Student: This site on a DUF1871 domain-containing protein from Paenibacillus mixes oily isoleucines and a tryptophan with many acidic side chains. How can a nanobody cover the hydrophobic surface while keeping those carboxylates satisfied?

The target is: MVEEITKIINDWNPAEIYPLLHDEYQCEVSKIVELLSSFESKSTISKQIYDLFESCFGNEFRKPYHECEEITEILINIQSSK

The starting nanobody is: QVQLVESGGGLVQPGGSLRLSCVDSRSILSVNIVNWYRQAPGKERELVAALLRSGVTYYADSVKGRFTISRDNAKNTVYLQMRDLKPEDTAVYYCNLNYLTGEDGSPWGQGTQVTVSS

Backbone model:
Amino acid sequence: MVEEITKIINDWNPAEIYPLLHDEYQCEVSKIVELLSSFESKSTISKQIYDLFESCFGNEFRKPYHECEEITEILINIQSSK
Amino acid sequence: QVQLVESGGGLVQPGGSLRLSCVDSRSILSVNIVNWYRQAPGKERELVAALLRSGVTYYADSVKGRFTISRDNAKNTVYLQMRDLKPEDTAVYYCNLNYLTGEDGSPWGQGTQVTVSS
Repeated sequence: MVEEITKIINDWNPAEIYPLLHDEYQCEVSKIVELLSSFESKSTISKQIYDLFESCFGNEFRKPYHECEEITEILINIQSSK
Repeated sequence: QVQLVESGGGLVQPGGSLRLSCVDSRSILSVNIVNWYRQAPGKERELVAALLRSGVTYYADSVKGRFTISRDNAKNTVYLQMRDLKPEDTAVYYCNLNYLTGEDGSPWGQGTQVTVSS
């Protein structure tokens, strides 16, 4: 699961870091793993992902909120298929 | 009523290629996530590939490097290009579309059978 989440977050590259190191978002990925293990709603997880990256990267994080919803949805889909 | 149709499956030898297509009666411009699932006999349906509107992709480890998901908005069509097919890829393949309007997902289509056999 961690490997799938890392790939998705790196592909998304929400702080637009170039060049991107494989472990650039390692701390954020760890927190997302914890969020997905909670029994929270899709909307709650989406908001917490948004707040996580906004808190960590400030002005560098410019992704629209609906992309956090898309990220949340695909991560939940992957988790359900395991 | 949504009408989602998968096609492009068939019988192919190991190492062969197929391109699956998925056509929906609605415009795919409002699709957030394009998903391809597969289900082998006696197995649970598994997610093999996804394409987010943002351009982010996901591939299951078993298909990584061999499958490519794409969409053609002008043709209102979604594709799964499969290369270097293996017997373990034998399954019914389903596309599934998540729309911007907050729907939980489209109903499942009939799927398209892919059979990889020597």

Tutor: Every structure and binding effect we discuss is inferred by computation rather than observed. Numbering runs sequentially along each chain, not by an antibody scheme. Each candidate modifies the current lead, initially that nanobody.

Student: Binder T57, in CDR2, makes backbone hydrogen bonds with target K7 and D11. Does T57G damage the interface?

Tutor: Yes, predicted binding suffers badly, and no reliable pose emerges. Glycine may make this stretch too flexible to hold those bonds.

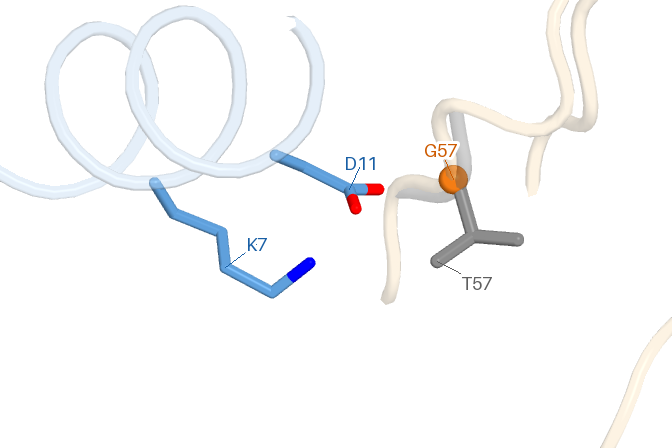
T57G is overlaid on the earlier pose near target K7 and D11, with the old residue gray, the new orange and the target's blue. These views use one predicted model apiece and draw its polar contacts as dashes; some don't hold up in repeat predictions, and the text doesn't count them.

Student: Binder I33, in CDR1, rests against target E70, E73 and I74. How does I33K change affinity?

Tutor: It probably lowers it sharply, and the modelled placement becomes uncertain. Nearby glutamates apparently cannot compensate for losing a branched hydrophobic group against I74.

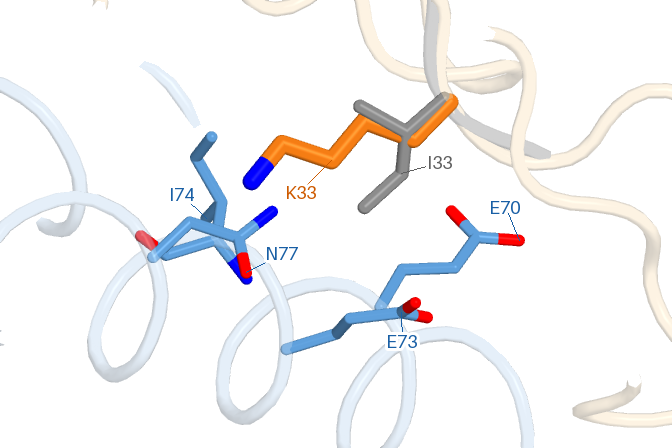
I33K is overlaid on the earlier pose beside target E70, E73, I74 and N77.

Student: Binder L52, in CDR2, touches target E70, I71 and I74, while N98, in CDR3, hydrogen-bonds to target E73. Does L52D/N98S weaken or strengthen association?

Tutor: It is predicted to weaken it, leaving the pose unsettled. Aspartate may repel E70 and serine may fall short of E73, but their effects are inseparable here.

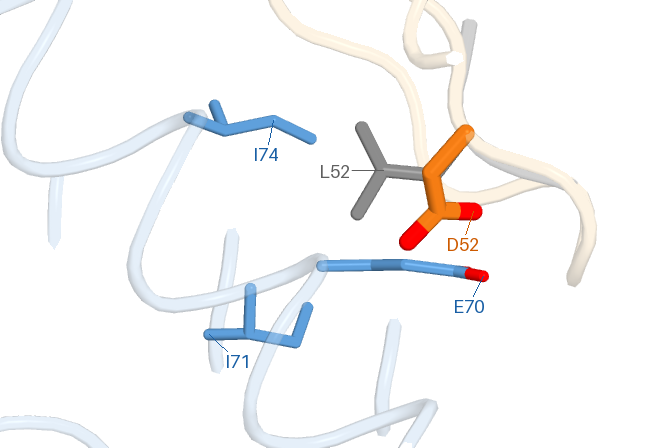
L52D is shown with target E70, I71 and I74.

Student: Tell me what T57H does to affinity, given that threonine's backbone bonds with target K7 and D11.

Tutor: Computed affinity drops steeply, with no dependable pose. Since glycine also fares poorly, threonine's branched shape may help set the backbone.

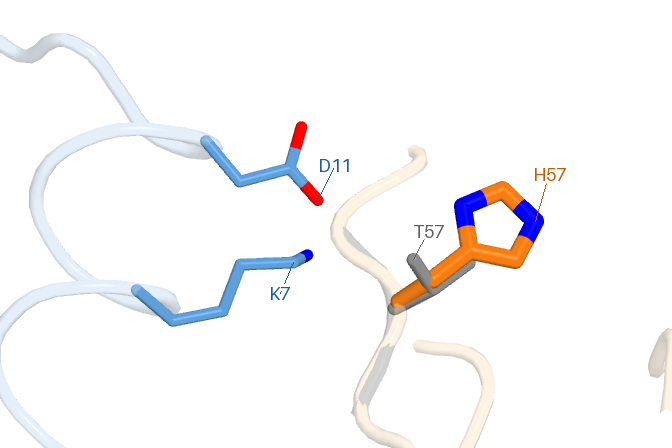
T57H is superimposed on the earlier pose near target K7 and D11.

Student: Does I33H, replacing the isoleucine against target E70, E73 and I74, harm the interface?

Tutor: Yes, severely in the prediction, and the binder's position is unclear. Like lysine, histidine probably substitutes poorly for compact, nonpolar packing.

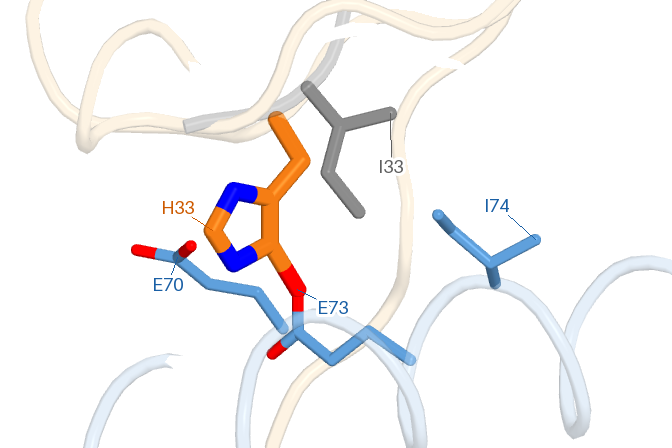
I33H appears beside target E70, E73 and I74.

Student: How does L52S change affinity, given leucine's contacts with target E70, I71 and I74?

Tutor: It raises predicted affinity and becomes the current lead. Binder S52 touches and hydrogen-bonds to target E70. Binder S54 and N35 gain bonds to target E70 and N77 respectively, and binder Y58 reaches target I74. Binder N32 loses its packing against target E70, as does binder V56 against target D11 and W12. A small hydroxyl-bearing residue plausibly satisfies the carboxylate and lets its neighbors settle.

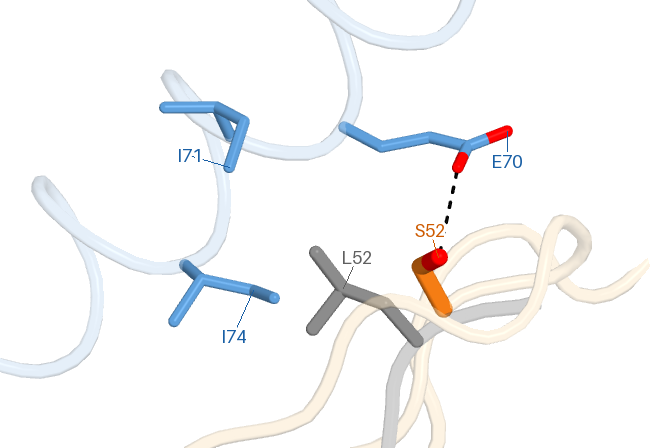
L52S is shown with target E70, I71 and I74.

Student: Binder N32, in CDR1, now hydrogen-bonds to target E73, as S52 does to target E70. Does N32S/S52K weaken or strengthen association?

Tutor: It greatly weakens modelled association, and no clear pose remains. Lysine may be too long here, or the shorter residue at 32 may miss E73.

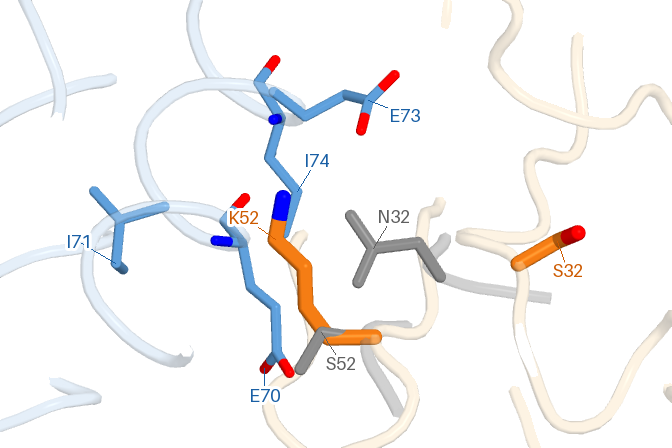
N32S/S52K is overlaid on the earlier pose near target E70, I71, E73 and I74.

Student: Binder N32 and N98 both bond to target E73, and N98 also to target N77. Tell me what N32F/N98S does to affinity.

Tutor: Expected affinity falls a long way, without a trustworthy pose. Changing both amides may strip E73 of its partners, though neither substitution is isolated.

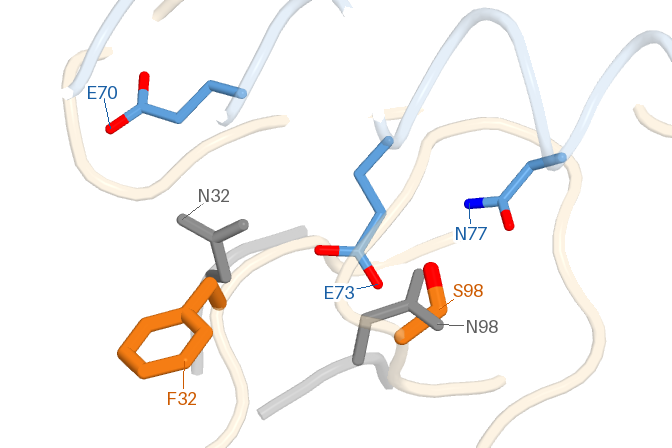
N32F/N98S is superimposed on the earlier pose beside target E70, E73 and N77.

Student: Binder Y58, in CDR2, lies across target E4, I8, I74 and I78. Does Y58L damage the interface?

Tutor: Yes, predicted binding suffers. Leucine contacts target D11, W12 and I74, and the interface shifts. Among other changes, binder E44 gains a salt bridge with target K82, while binder N35 and L47 lose target N77. Leucine probably cannot span the patch that the ring covers.

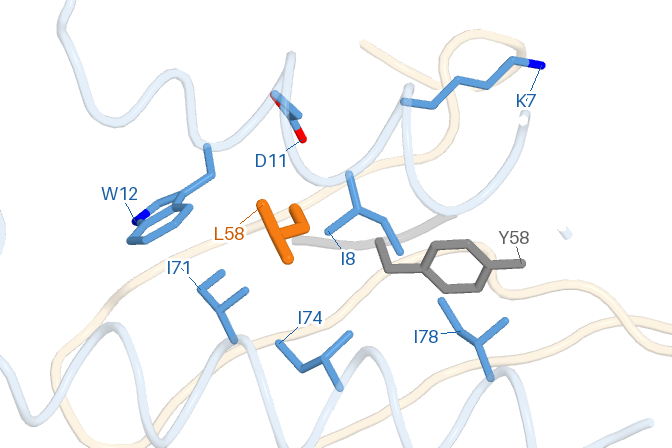
Y58L appears among target K7, I8, D11, W12, I71, I74 and I78.

Student: Binder I33 and Y58 share target I74. How does I33K/Y58D change affinity?

Tutor: It lowers computed affinity drastically, leaving the arrangement unresolved. I33K is already very costly alone, and aspartate probably adds unwelcome charge near target E4 and the isoleucines.

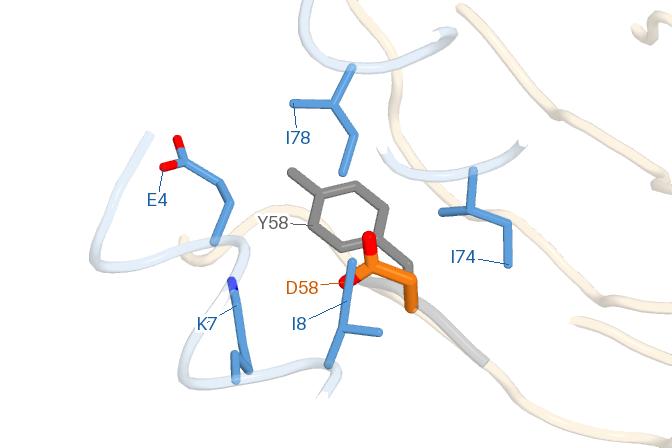
Y58D is overlaid on the earlier pose near target E4, K7, I8, I74 and I78.

Student: Binder S54, in CDR2, hydrogen-bonds to target H66 and E70 and touches E67. Does S54Y weaken or strengthen association?

Tutor: It is expected to weaken it greatly, with no convincing pose. The ring probably crowds this turn and carries the hydroxyl beyond its partners.

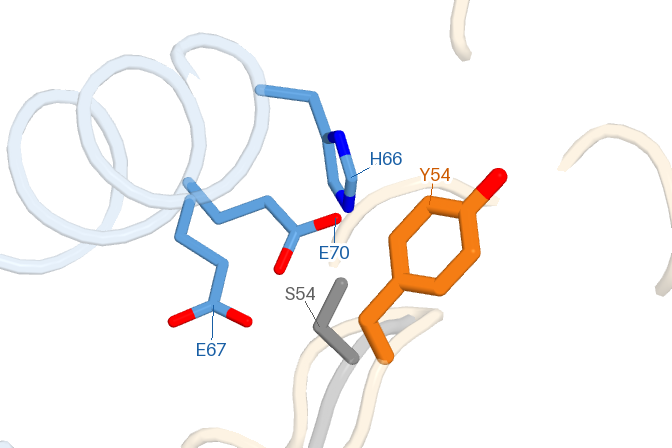
S54Y is shown with target H66, E67 and E70.

Student: Binder R53, in CDR2, only grazes target H66 and E70, while Y58 covers the target's isoleucines. Tell me what R53E/Y58Q does to affinity.

Tutor: Predicted affinity plunges, and the placement is unreliable. Losing the ring, adding acid near E70, or both could be responsible.

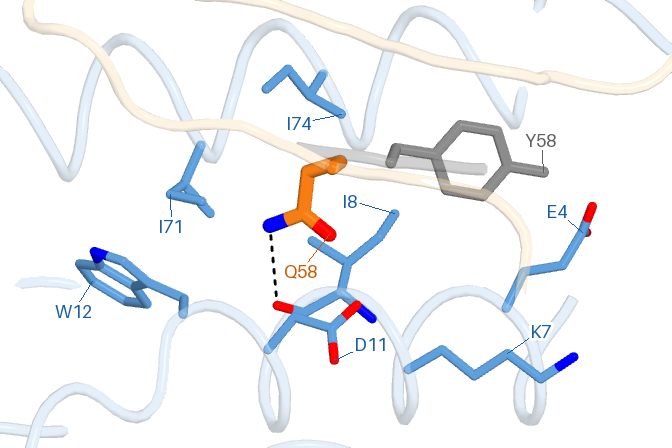
Y58Q appears among target E4, K7, I8, D11, W12, I71 and I74.

Student: Binder N32 bonds to target E73, and A50, in CDR2, touches target I74. Does N32D/A50G hurt the interface?

Tutor: Yes, modelled binding suffers heavily. Binder D32 bonds to target H66 but sits near the like-charged E70, while binder G50 makes no steady contact. Despite some new packing elsewhere, binder Y59 and D61 lose their links to target K7. Repulsion and the missing methyl may both contribute.

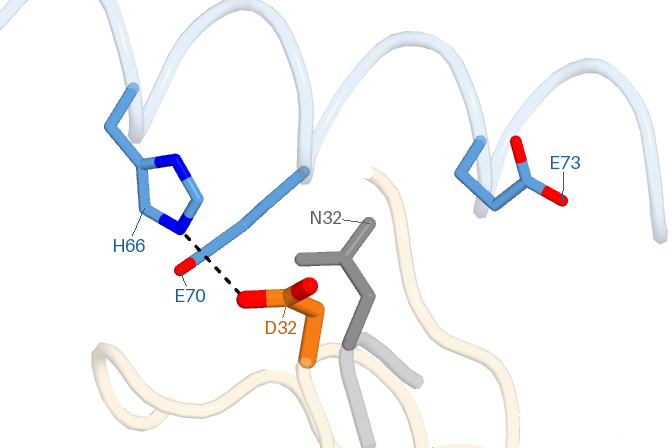
N32D is shown beside target H66, E70 and E73.

Student: In CDR2, binder V56 only brushes target W12, E70, I71 and I74, and binder Y59 makes a backbone hydrogen bond with target K7. How does V56I/Y59R change affinity?

Tutor: It raises expected affinity, so both substitutions join L52S in the current lead. Binder I56 nestles against target W12, E67 and I71, while R59 keeps the backbone bond. Isoleucine's extra carbon may fill a gap and arginine may suit the acidic surface, but neither earns the credit alone.

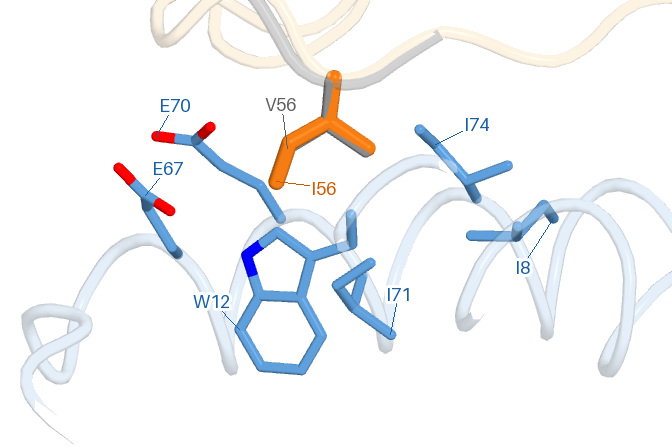
V56I appears among target I8, W12, E67, E70, I71 and I74.

Student: Binder S52 bonds to target E70, and I56 has that new packing. Does S52R/I56V weaken or strengthen association?

Tutor: It sharply weakens predicted association, with no credible pose. Valine is tolerated in earlier leads, so arginine's bulk is the likelier cause, although it is not tested alone.

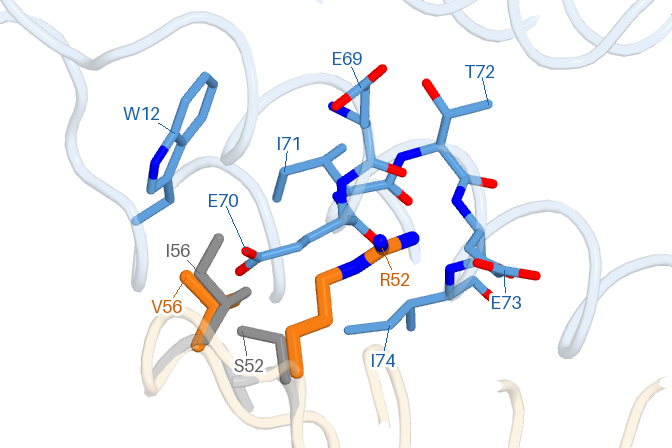
S52R/I56V is overlaid on the earlier pose near target W12, E70, I71 and I74.

Student: Binder I33 meets target E70, E73 and I74, and binder N98 bonds to target E73 and N77. Does I33Y/N98H damage the interface?

Tutor: Yes, computed binding suffers greatly, and the geometry is uncertain. The larger rings may crowd the helix or disrupt its hydrogen bonds to the binder.

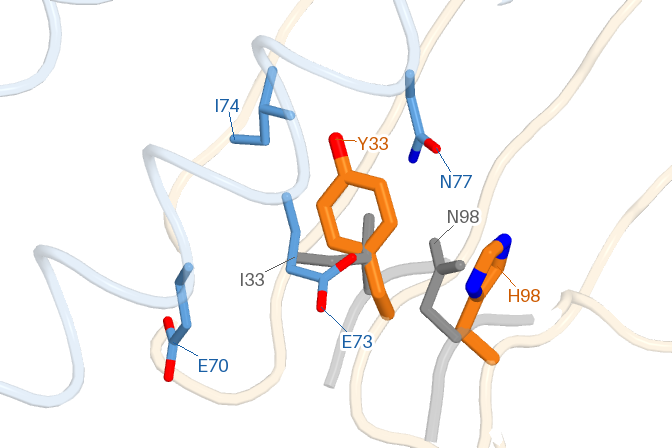
I33Y/N98H is shown with target E70, E73, I74 and N77.

Student: How does Y58K change affinity, replacing the ring against target E4, I8, I74 and I78?

Tutor: It lowers predicted affinity substantially. Lysine forms a salt bridge with E4 and still touches I8 and I78. Binder I56 gains target I74, but binder A50 loses it, and framework L47 loses target N77 and I78. One charge pair apparently cannot replace the broad packing that tyrosine supports.

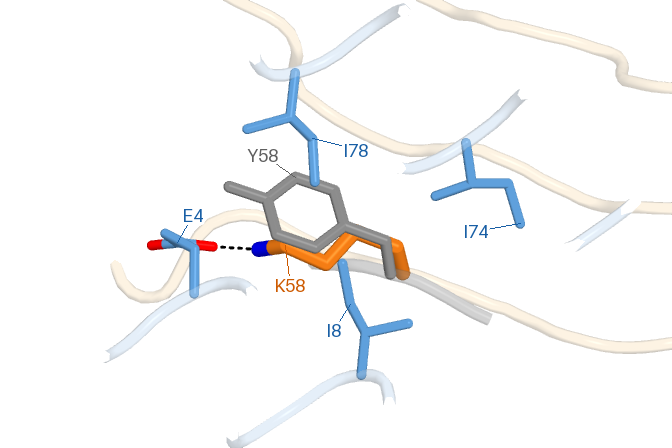
Y58K appears beside target E4, I8, I74 and I78.

Student: Which design comes out best overall?

Tutor: L52S/V56I/Y59R, which has a confidently modelled interface and is predicted to bind far better than the start.

Its sequence is: QVQLVESGGGLVQPGGSLRLSCVDSRSILSVNIVNWYRQAPGKERELVAALSRSGITYRADSVKGRFTISRDNAKNTVYLQMRDLKPEDTAVYYCNLNYLTGEDGSPWGQGTQVTVSS

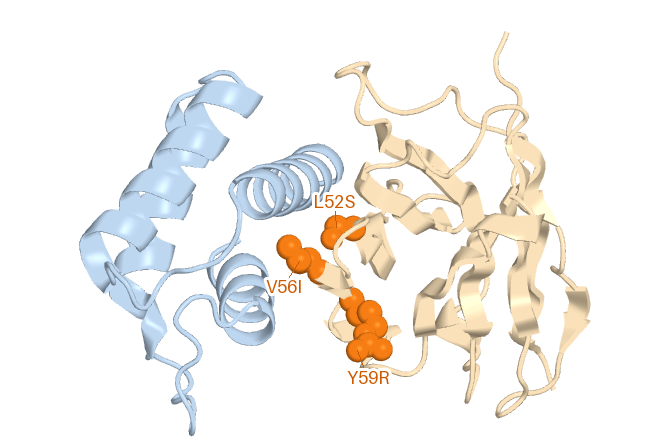
The final complex shows the target in pale blue and the binder in pale orange, with L52S/V56I/Y59R as orange spheres.

Student: So what does this target want from a binder?

Tutor: The predictions favor fitted hydrophobic packing: binder I33 and A50 on target I74, binder L47 on target I78, an isoleucine at 56 against target W12 and I71, and a tyrosine at 58 across target I8, I74 and I78.

Around that core, they favor small, neutral hydrogen-bonding residues: serines at binder 52 and 54 for target E70, and asparagines at binder 32, 35 and 98 for target E73 and N77. They also favor keeping binder T57, along with the hold on target K7 from the backbone bond at binder 59 and the salt bridge from D61.

They disfavor bulk at 52 or 54, charged or aromatic replacements at 33, and losing the ring at 58. Less certainly, they disfavor new acids near target E70. Even on this acidic surface, trading good packing for positive charge is predicted to weaken binding.